The target is a SpoIIAA-like protein from the PVC group.

Target sequence: MLEHTLDAQRGVLYLTPHGPLAAEDFQRVAAEVDPLIADHDLNGLMIAADKFPGWSDFAALSTHLRFVREHHKHIRRVAIVSDDSLLSTLPSVASHFVAAEVKHFPSADRAEADAWLQAAG

Starting minibinder: SEIERKVNQLGFFITSPADDVDLDEFEDLYDKYKEENEDGGVSEKEIMLKVLKEIISDYYEKHPDDVEEFLKKINQ

Folding the sequences together gives this model.
Amino acid sequence: MLEHTLDAQRGVLYLTPHGPLAAEDFQRVAAEVDPLIADHDLNGLMIAADKFPGWSDFAALSTHLRFVREHHKHIRRVAIVSDDSLLSTLPSVASHFVAAEVKHFPSADRAEADAWLQAAG
Amino acid sequence: SEIERKVNQLGFFITSPADDVDLDEFEDLYDKYKEENEDGGVSEKEIMLKVLKEIISDYYEKHPDDVEEFLKKINQ
Repeated sequence: MLEHTLDAQRGVLYLTPHGPLAAEDFQRVAAEVDPLIADHDLNGLMIAADKFPGWSDFAALSTHLRFVREHHKHIRRVAIVSDDSLLSTLPSVASHFVAAEVKHFPSADRAEADAWLQAAG
Repeated sequence: SEIERKVNQLGFFITSPADDVDLDEFEDLYDKYKEENEDGGVSEKEIMLKVLKEIISDYYEKHPDDVEEFLKKINQ
């Protein structure tokens, strides 16, 4: 279960998992964001989670891989807002593979993360 | 559970190098192991873990430093 909110004017997508991810979660996000990124890149992506939610099944994981493959080059910055130990490692792992700049913020620093996603440089 | 934890760790890793993952192989391995375990007793997460271990082993042959770095971080 993945909650999403798109601020199209600022070009920032906000994602909040509430339980194990499903393939349909990524399909809904892609349907909303794909028309926008067809013209220009997404300015920022925030992933805010208390814990890494996991995947409900294999289809969810496979769809997640396809989502990253199709979108990572179209996102300027990714903020990981979490106190979870696994999620805090994401910037160091992802920075070697994706074009986006990836940064971790403690849950208390959500406002700082939001400002960073919107900053010009 | 321990199996779920390992699925989360390995799946989390492999979503980062998504451009380098052979998705057809990934899906074919899942279909193979699902069929081999049709009679039950093996959970979805156990099948996922087996697939992830094979895919990461193949990735390791191409990118050993990336996998070693990830393993260090998850063993802290």

Every structure and every effect on binding described here is a computational prediction, not a measurement.

The likely effect of the first step, S16F+D66W, is that binding gets neither stronger nor weaker. On the binder's first helix, S16 touches target F97, while F16 also reaches L90, V93 and A94. W66, on helix 4, meets F97 just as the aspartate does. The added hydrophobic contact brings no evident gain, so the starting design remains the reference, the best so far and the basis for the next step.

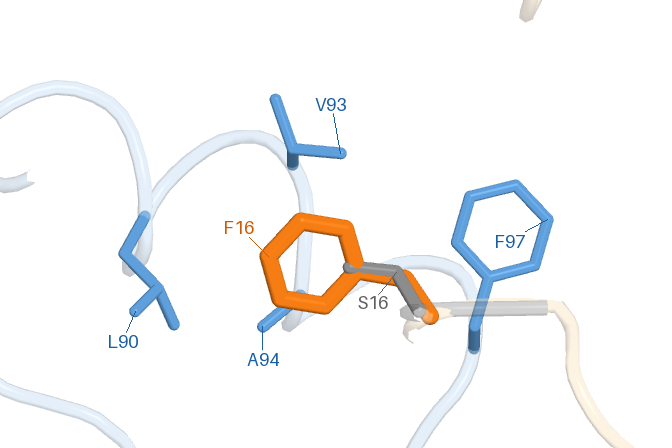
S16F beside target L90, V93, A94 and F97, with the old side chain gray, the new one orange and target residues blue. Each close-up shows one of several predicted models, with close polar atoms joined by dashes; the description keeps to bonds found in a majority of the models.

It would seem that F12L+D19P leaves affinity for the target higher. L12 keeps the phenylalanine's hydrophobic partners, target F52, L86, L87 and L90, and adds W55. P19, at the end of helix 1, stays against target H72 without the aspartate's hydrogen bond, and binder D24 gains a salt bridge to target R66. Either mutation could be responsible, and both enter the reference.

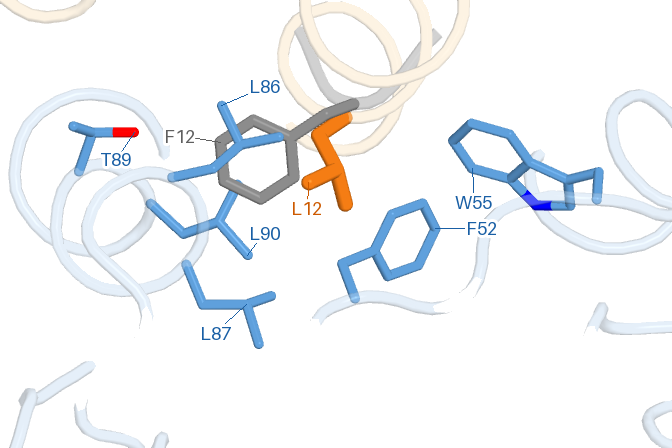
F12L among target F52, W55, L86, L87 and L90.

For L12F+F26L, predicted affinity is compromised. Restoring F12 gives up its contact with target W55. On helix 2, F26 spans target F58, L61, S62 and L65, whereas L26 reaches only F58. Leucine may be too small for that surface, but the reversion could also contribute. The reference stands.

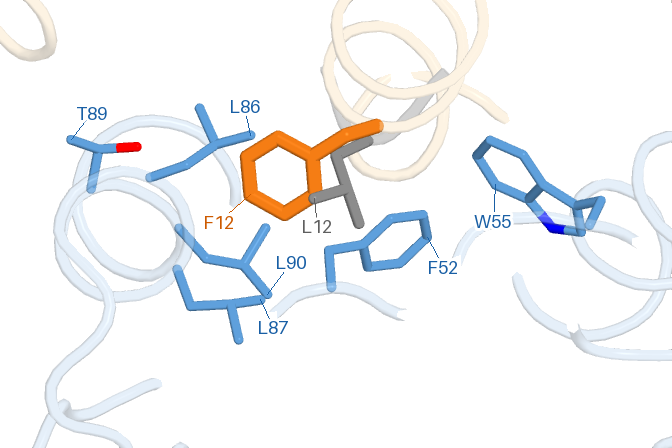
L12F among target F52, W55, L86, L87 and L90.

With D24S, binding likely gets neither stronger nor weaker. Serine loses the salt bridge from helix 2 to target R66 and finds no lasting partner. That ion pair appears dispensable, perhaps because solvent competes for exposed charges. The reference keeps D24.

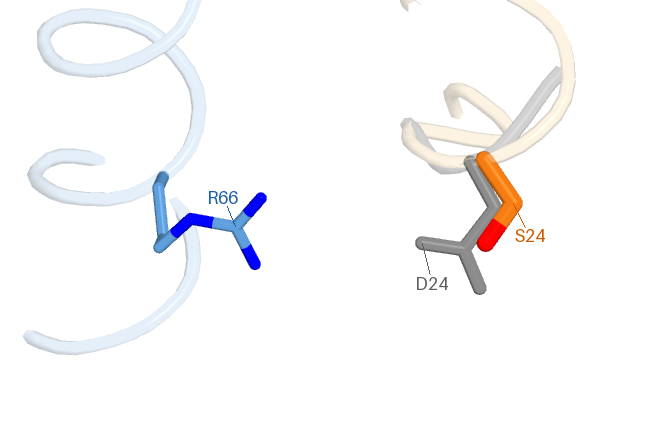
D24S next to target R66.

It would seem that V7M+L23E leaves affinity far lower. The variant cannot be placed reliably on the target, so only the old contacts offer clues. V7 merely grazes target W55, while L23 lies against L65, R66 and R69. Glutamate might look suited to those arginines, but leucine probably uses their aliphatic stems along with L65, a role a carboxylate fills poorly. M7 could also be at fault, and neither mutation is kept.

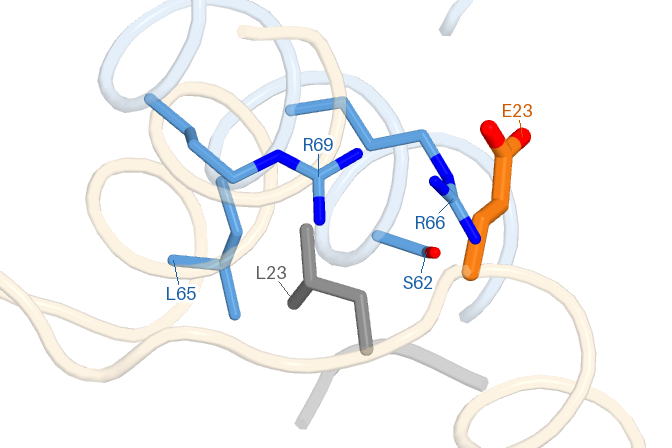
L23E near target L65, R66 and R69, with the variant overlaid on the earlier design's pose.

The predicted affinity of V7A+F70W is compromised. A7 skims target W55 as valine does, and W70 on helix 4 meets target V93 as phenylalanine does. These unchanged contacts don't explain the drop, and the reference stays.

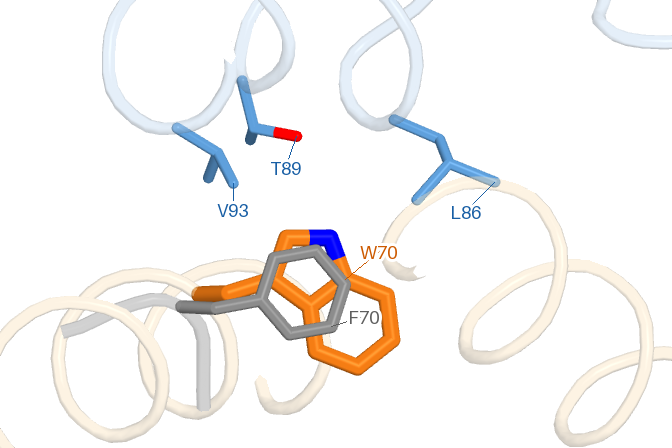
F70W near target L86, T89 and V93.

The likely effect of Y30S is that binding gets much weaker. Serine still touches target F58 from helix 2, but offers far less surface than an aromatic ring. Binder E27 also loses contact with F58, while V51 gains it. I would infer that tyrosine covers this hydrophobic residue better, and Y30 is retained.

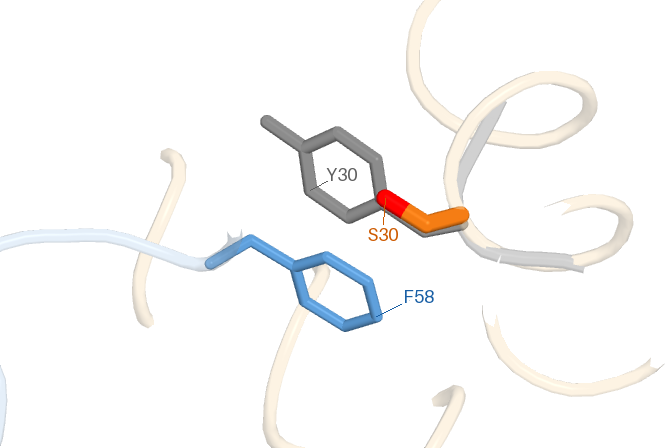
Y30S beside target F58.

N8K+K45L would seem to leave affinity where it was. K8 keeps the asparagine's contact with target F52, hydrogen bonds to its backbone and reaches G54. On helix 3, L45 loses the lysine's hydrogen bond to the backbone of target W55. The changes may cancel, or both may matter little. The reference is unchanged.

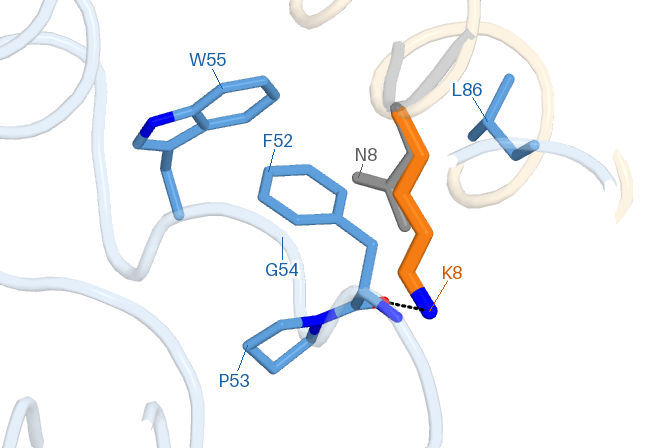
N8K beside target F52, G54 and W55.

For I14F+Y30G, the prediction is compromised affinity. F14 touches target L65 as isoleucine does, while G30 hardly reaches target F58, which binder V51 again contacts. This fits a need for the ring at position 30, although the contacts don't explain why the pair costs less than Y30S alone. Both mutations are dropped.

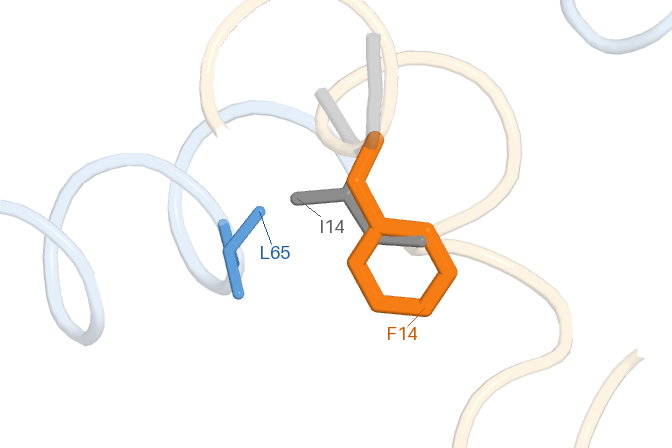
I14F against target L65.

The likely effect of L12Y is that binding gets stronger. Tyrosine holds on to target F52, L86 and L90, trading W55 and L87 for V93. It also hydrogen bonds to target T89 and the backbone of L86 and L90. A ring with a polar tip plausibly suits a hydrophobic site bordered by available backbone groups, which neither leucine nor phenylalanine can satisfy with its side chain. Y12 joins the reference.

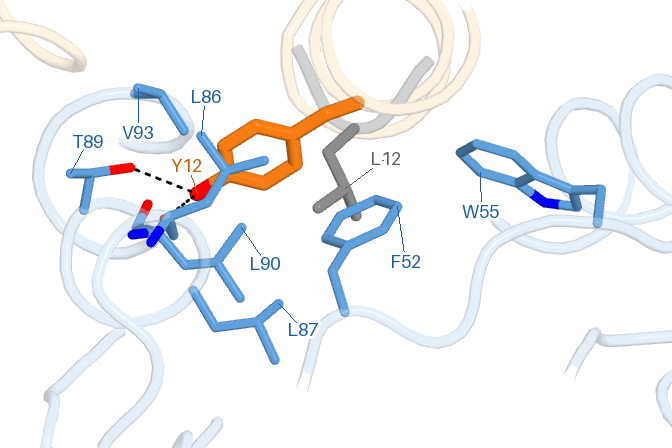
L12Y among target F52, L86, T89, L90 and V93.

It would seem that N8Y+L52I+Y59R+D66F leaves affinity far lower. No trustworthy bound arrangement emerges. In the reference, N8 touches target F52, L52 meets L61, D66 meets F97 and Y59 brushes the same ring. Added bulk, branching or charge could disturb the interface or the binder's fold, but the cause cannot be singled out. None is carried forward.

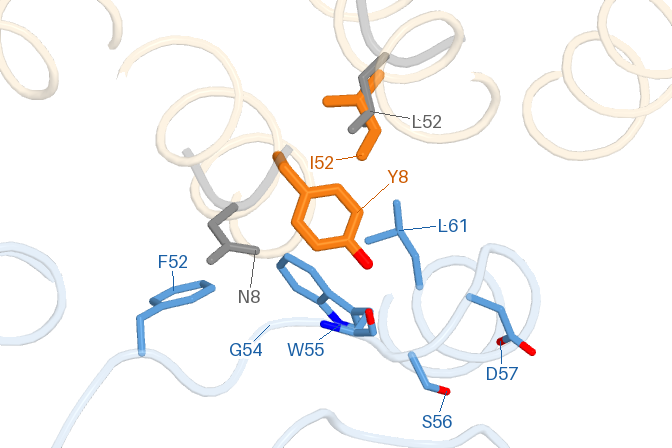
N8Y and L52I near target F52, W55 and L61, with the variant overlaid on the earlier design's pose.

Predicted affinity for T15A is severely compromised. T15 sits on helix 1 against target H64 and L65, whereas alanine only skims these, along with W55 and V68. Binder Y12 also loses target V93. Alanine removes both bulk and a hydroxyl, and either could matter. T15 stays.

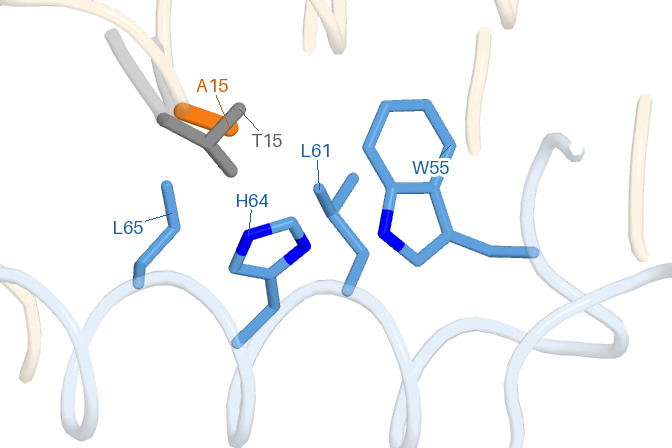
T15A near target W55, H64 and L65.

With T15V, binding likely gets much weaker. Valine is close to threonine in shape, keeps target H64 and L65 and adds W55, yet binder Y12 loses its hydrogen bonds to target T89 and the L86 backbone. Together with T15A, this suggests that the hydroxyl matters beyond filling space, although no hydrogen bond from T15 to the target is seen. The reference again keeps threonine.

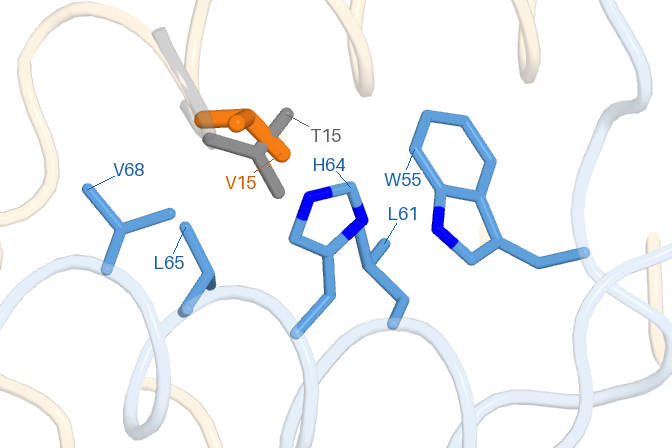
T15V near target W55, H64 and L65.

It would seem that F13Y+S16M+P17V+E27D leaves affinity higher. Y13 reaches target P91, where F13 has no stable partner, and M16 settles against L90 and P91, where serine makes only glancing contacts. V17 keeps the proline's contact with target F97. D27 preserves the hydrogen bond to target S62 and the salt bridge to R66, but loses F58. Binder Y12 also rearranges its hydrogen bonds, gaining one to the target L87 backbone. Better coverage around P91 is a plausible explanation, though no mutation is isolated. All four enter the reference.

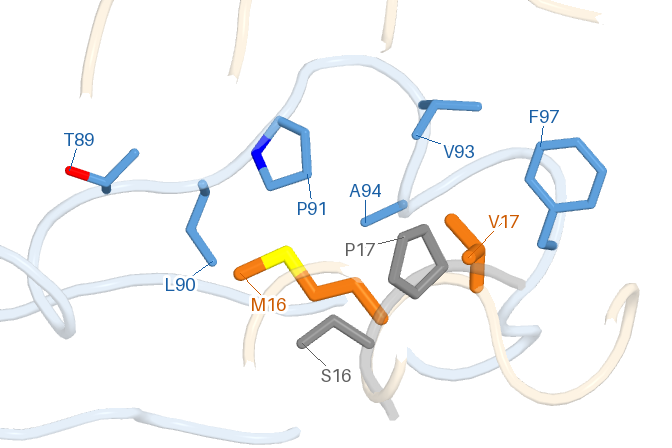
S16M and P17V beside target L90, P91 and F97.

For I14F+P19V+D66G+E69L, predicted affinity is severely compromised. F14 still meets target L65, and V19 keeps H72 and F97 but loses V98. On helix 4, G66 gives up target V93, and L69 loses the glutamate's hydrogen bond to target S92. Glycine may also loosen that helix, and binder Y13 leaves target P91. The blame cannot be divided, and the reference stands.

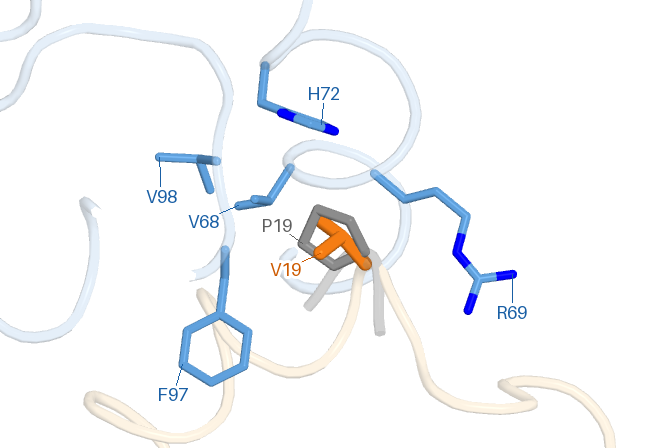
P19V near target H72, F97 and V98.

The likely effect of Y13D+V17L+P19A+L23V is that binding gets much weaker. D13 loses target P91, A19 keeps H72 but not F97 or V98, and V23 no longer reaches R69 or hydrogen bonds to the R66 backbone. L17 still touches target F97. The combined loss of hydrophobic coverage probably hurts, and the set is discarded.

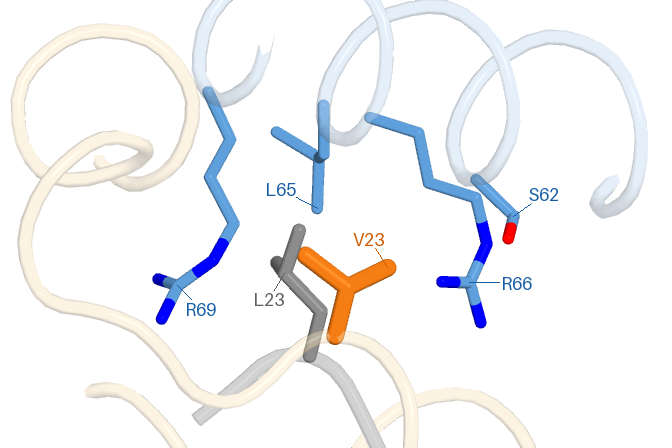
L23V beside target L65, R66 and R69.

F26W would seem to leave affinity far lower. Tryptophan keeps target F58, L61 and L65 and even adds a hydrogen bond to S62. Elsewhere, however, binder Y13 and M16 both lose target P91, and Y12 loses its bond to the T89 backbone. The larger ring may shift the binder enough to spoil those distant contacts. F26 remains.

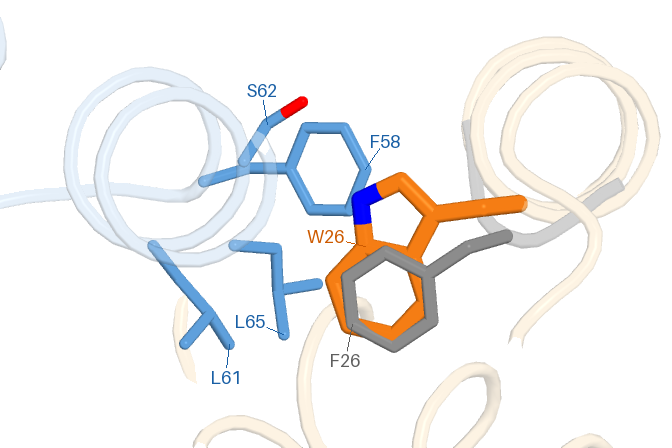
F26W among target F58, L61, S62 and L65.

The predicted affinity of L23P+D27H+M48L+F70L is severely compromised. P23 loses target L65 and the hydrogen bond to the R66 backbone. H27 touches target F58 but forfeits the polar links to S62 and R66. L48, on helix 3, keeps target F58 and L61 but loses D57, while L70 lets go of T89 and P91. Any of these losses could contribute, and the reference is retained.

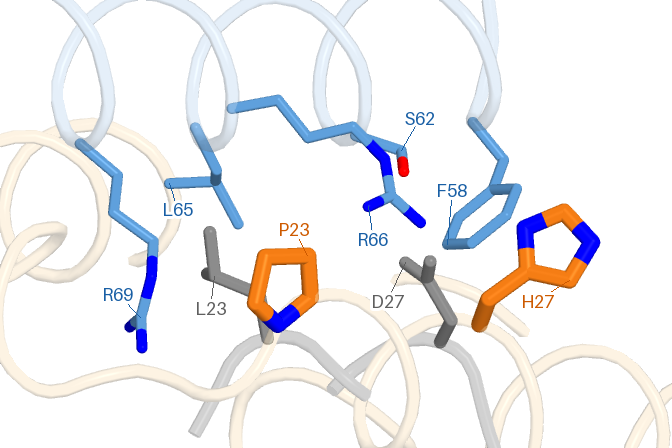
L23P and D27H near target F58, S62, L65, R66 and R69.

The best design overall carries F12Y+F13Y+S16M+P17V+D19P+E27D relative to the start. It is predicted to bind far better, with a confidently modelled interface.

Final sequence: SEIERKVNQLGYYITMVAPDVDLDEFDDLYDKYKEENEDGGVSEKEIMLKVLKEIISDYYEKHPDDVEEFLKKINQ

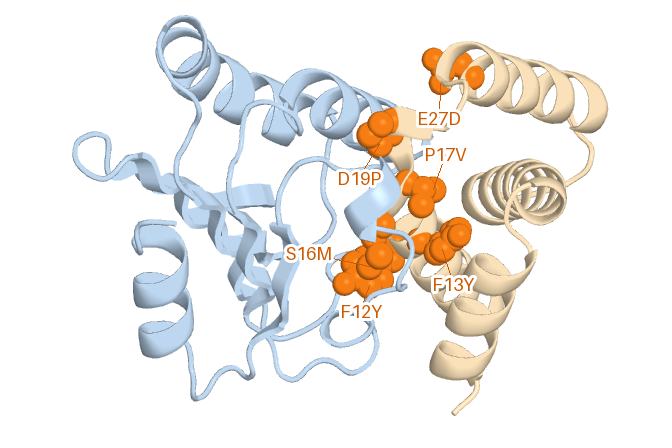
The whole final complex, with the target pale blue, the binder pale orange and side chains that differ from the start as orange spheres.

For this target, the predictions favor well-fitted hydrophobic side chains with a few precisely placed polar groups. Single mutations give the clearest evidence. Binder position 12 favors tyrosine, lying against target F52, L86 and L87 and hydrogen bonding to nearby backbone. Position 15 favors threonine at target H64 and L65, position 26 phenylalanine at F58, L61 and L65, and position 30 tyrosine over F58.

Combined mutations give more tentative support to binder Y13 and M16 around target P91, P19 near H72 and F97, L23 against L65 and the arginine stems, and an acidic residue at 27 facing S62 and R66. The salt bridge from binder D24 appears optional. The predictions argue against alanine or valine at 15, tryptophan at 26, small residues at 30 and, less certainly, shortening or charging position 23. They also caution against judging a mutation by its new local contacts, since these can come with losses elsewhere in the interface.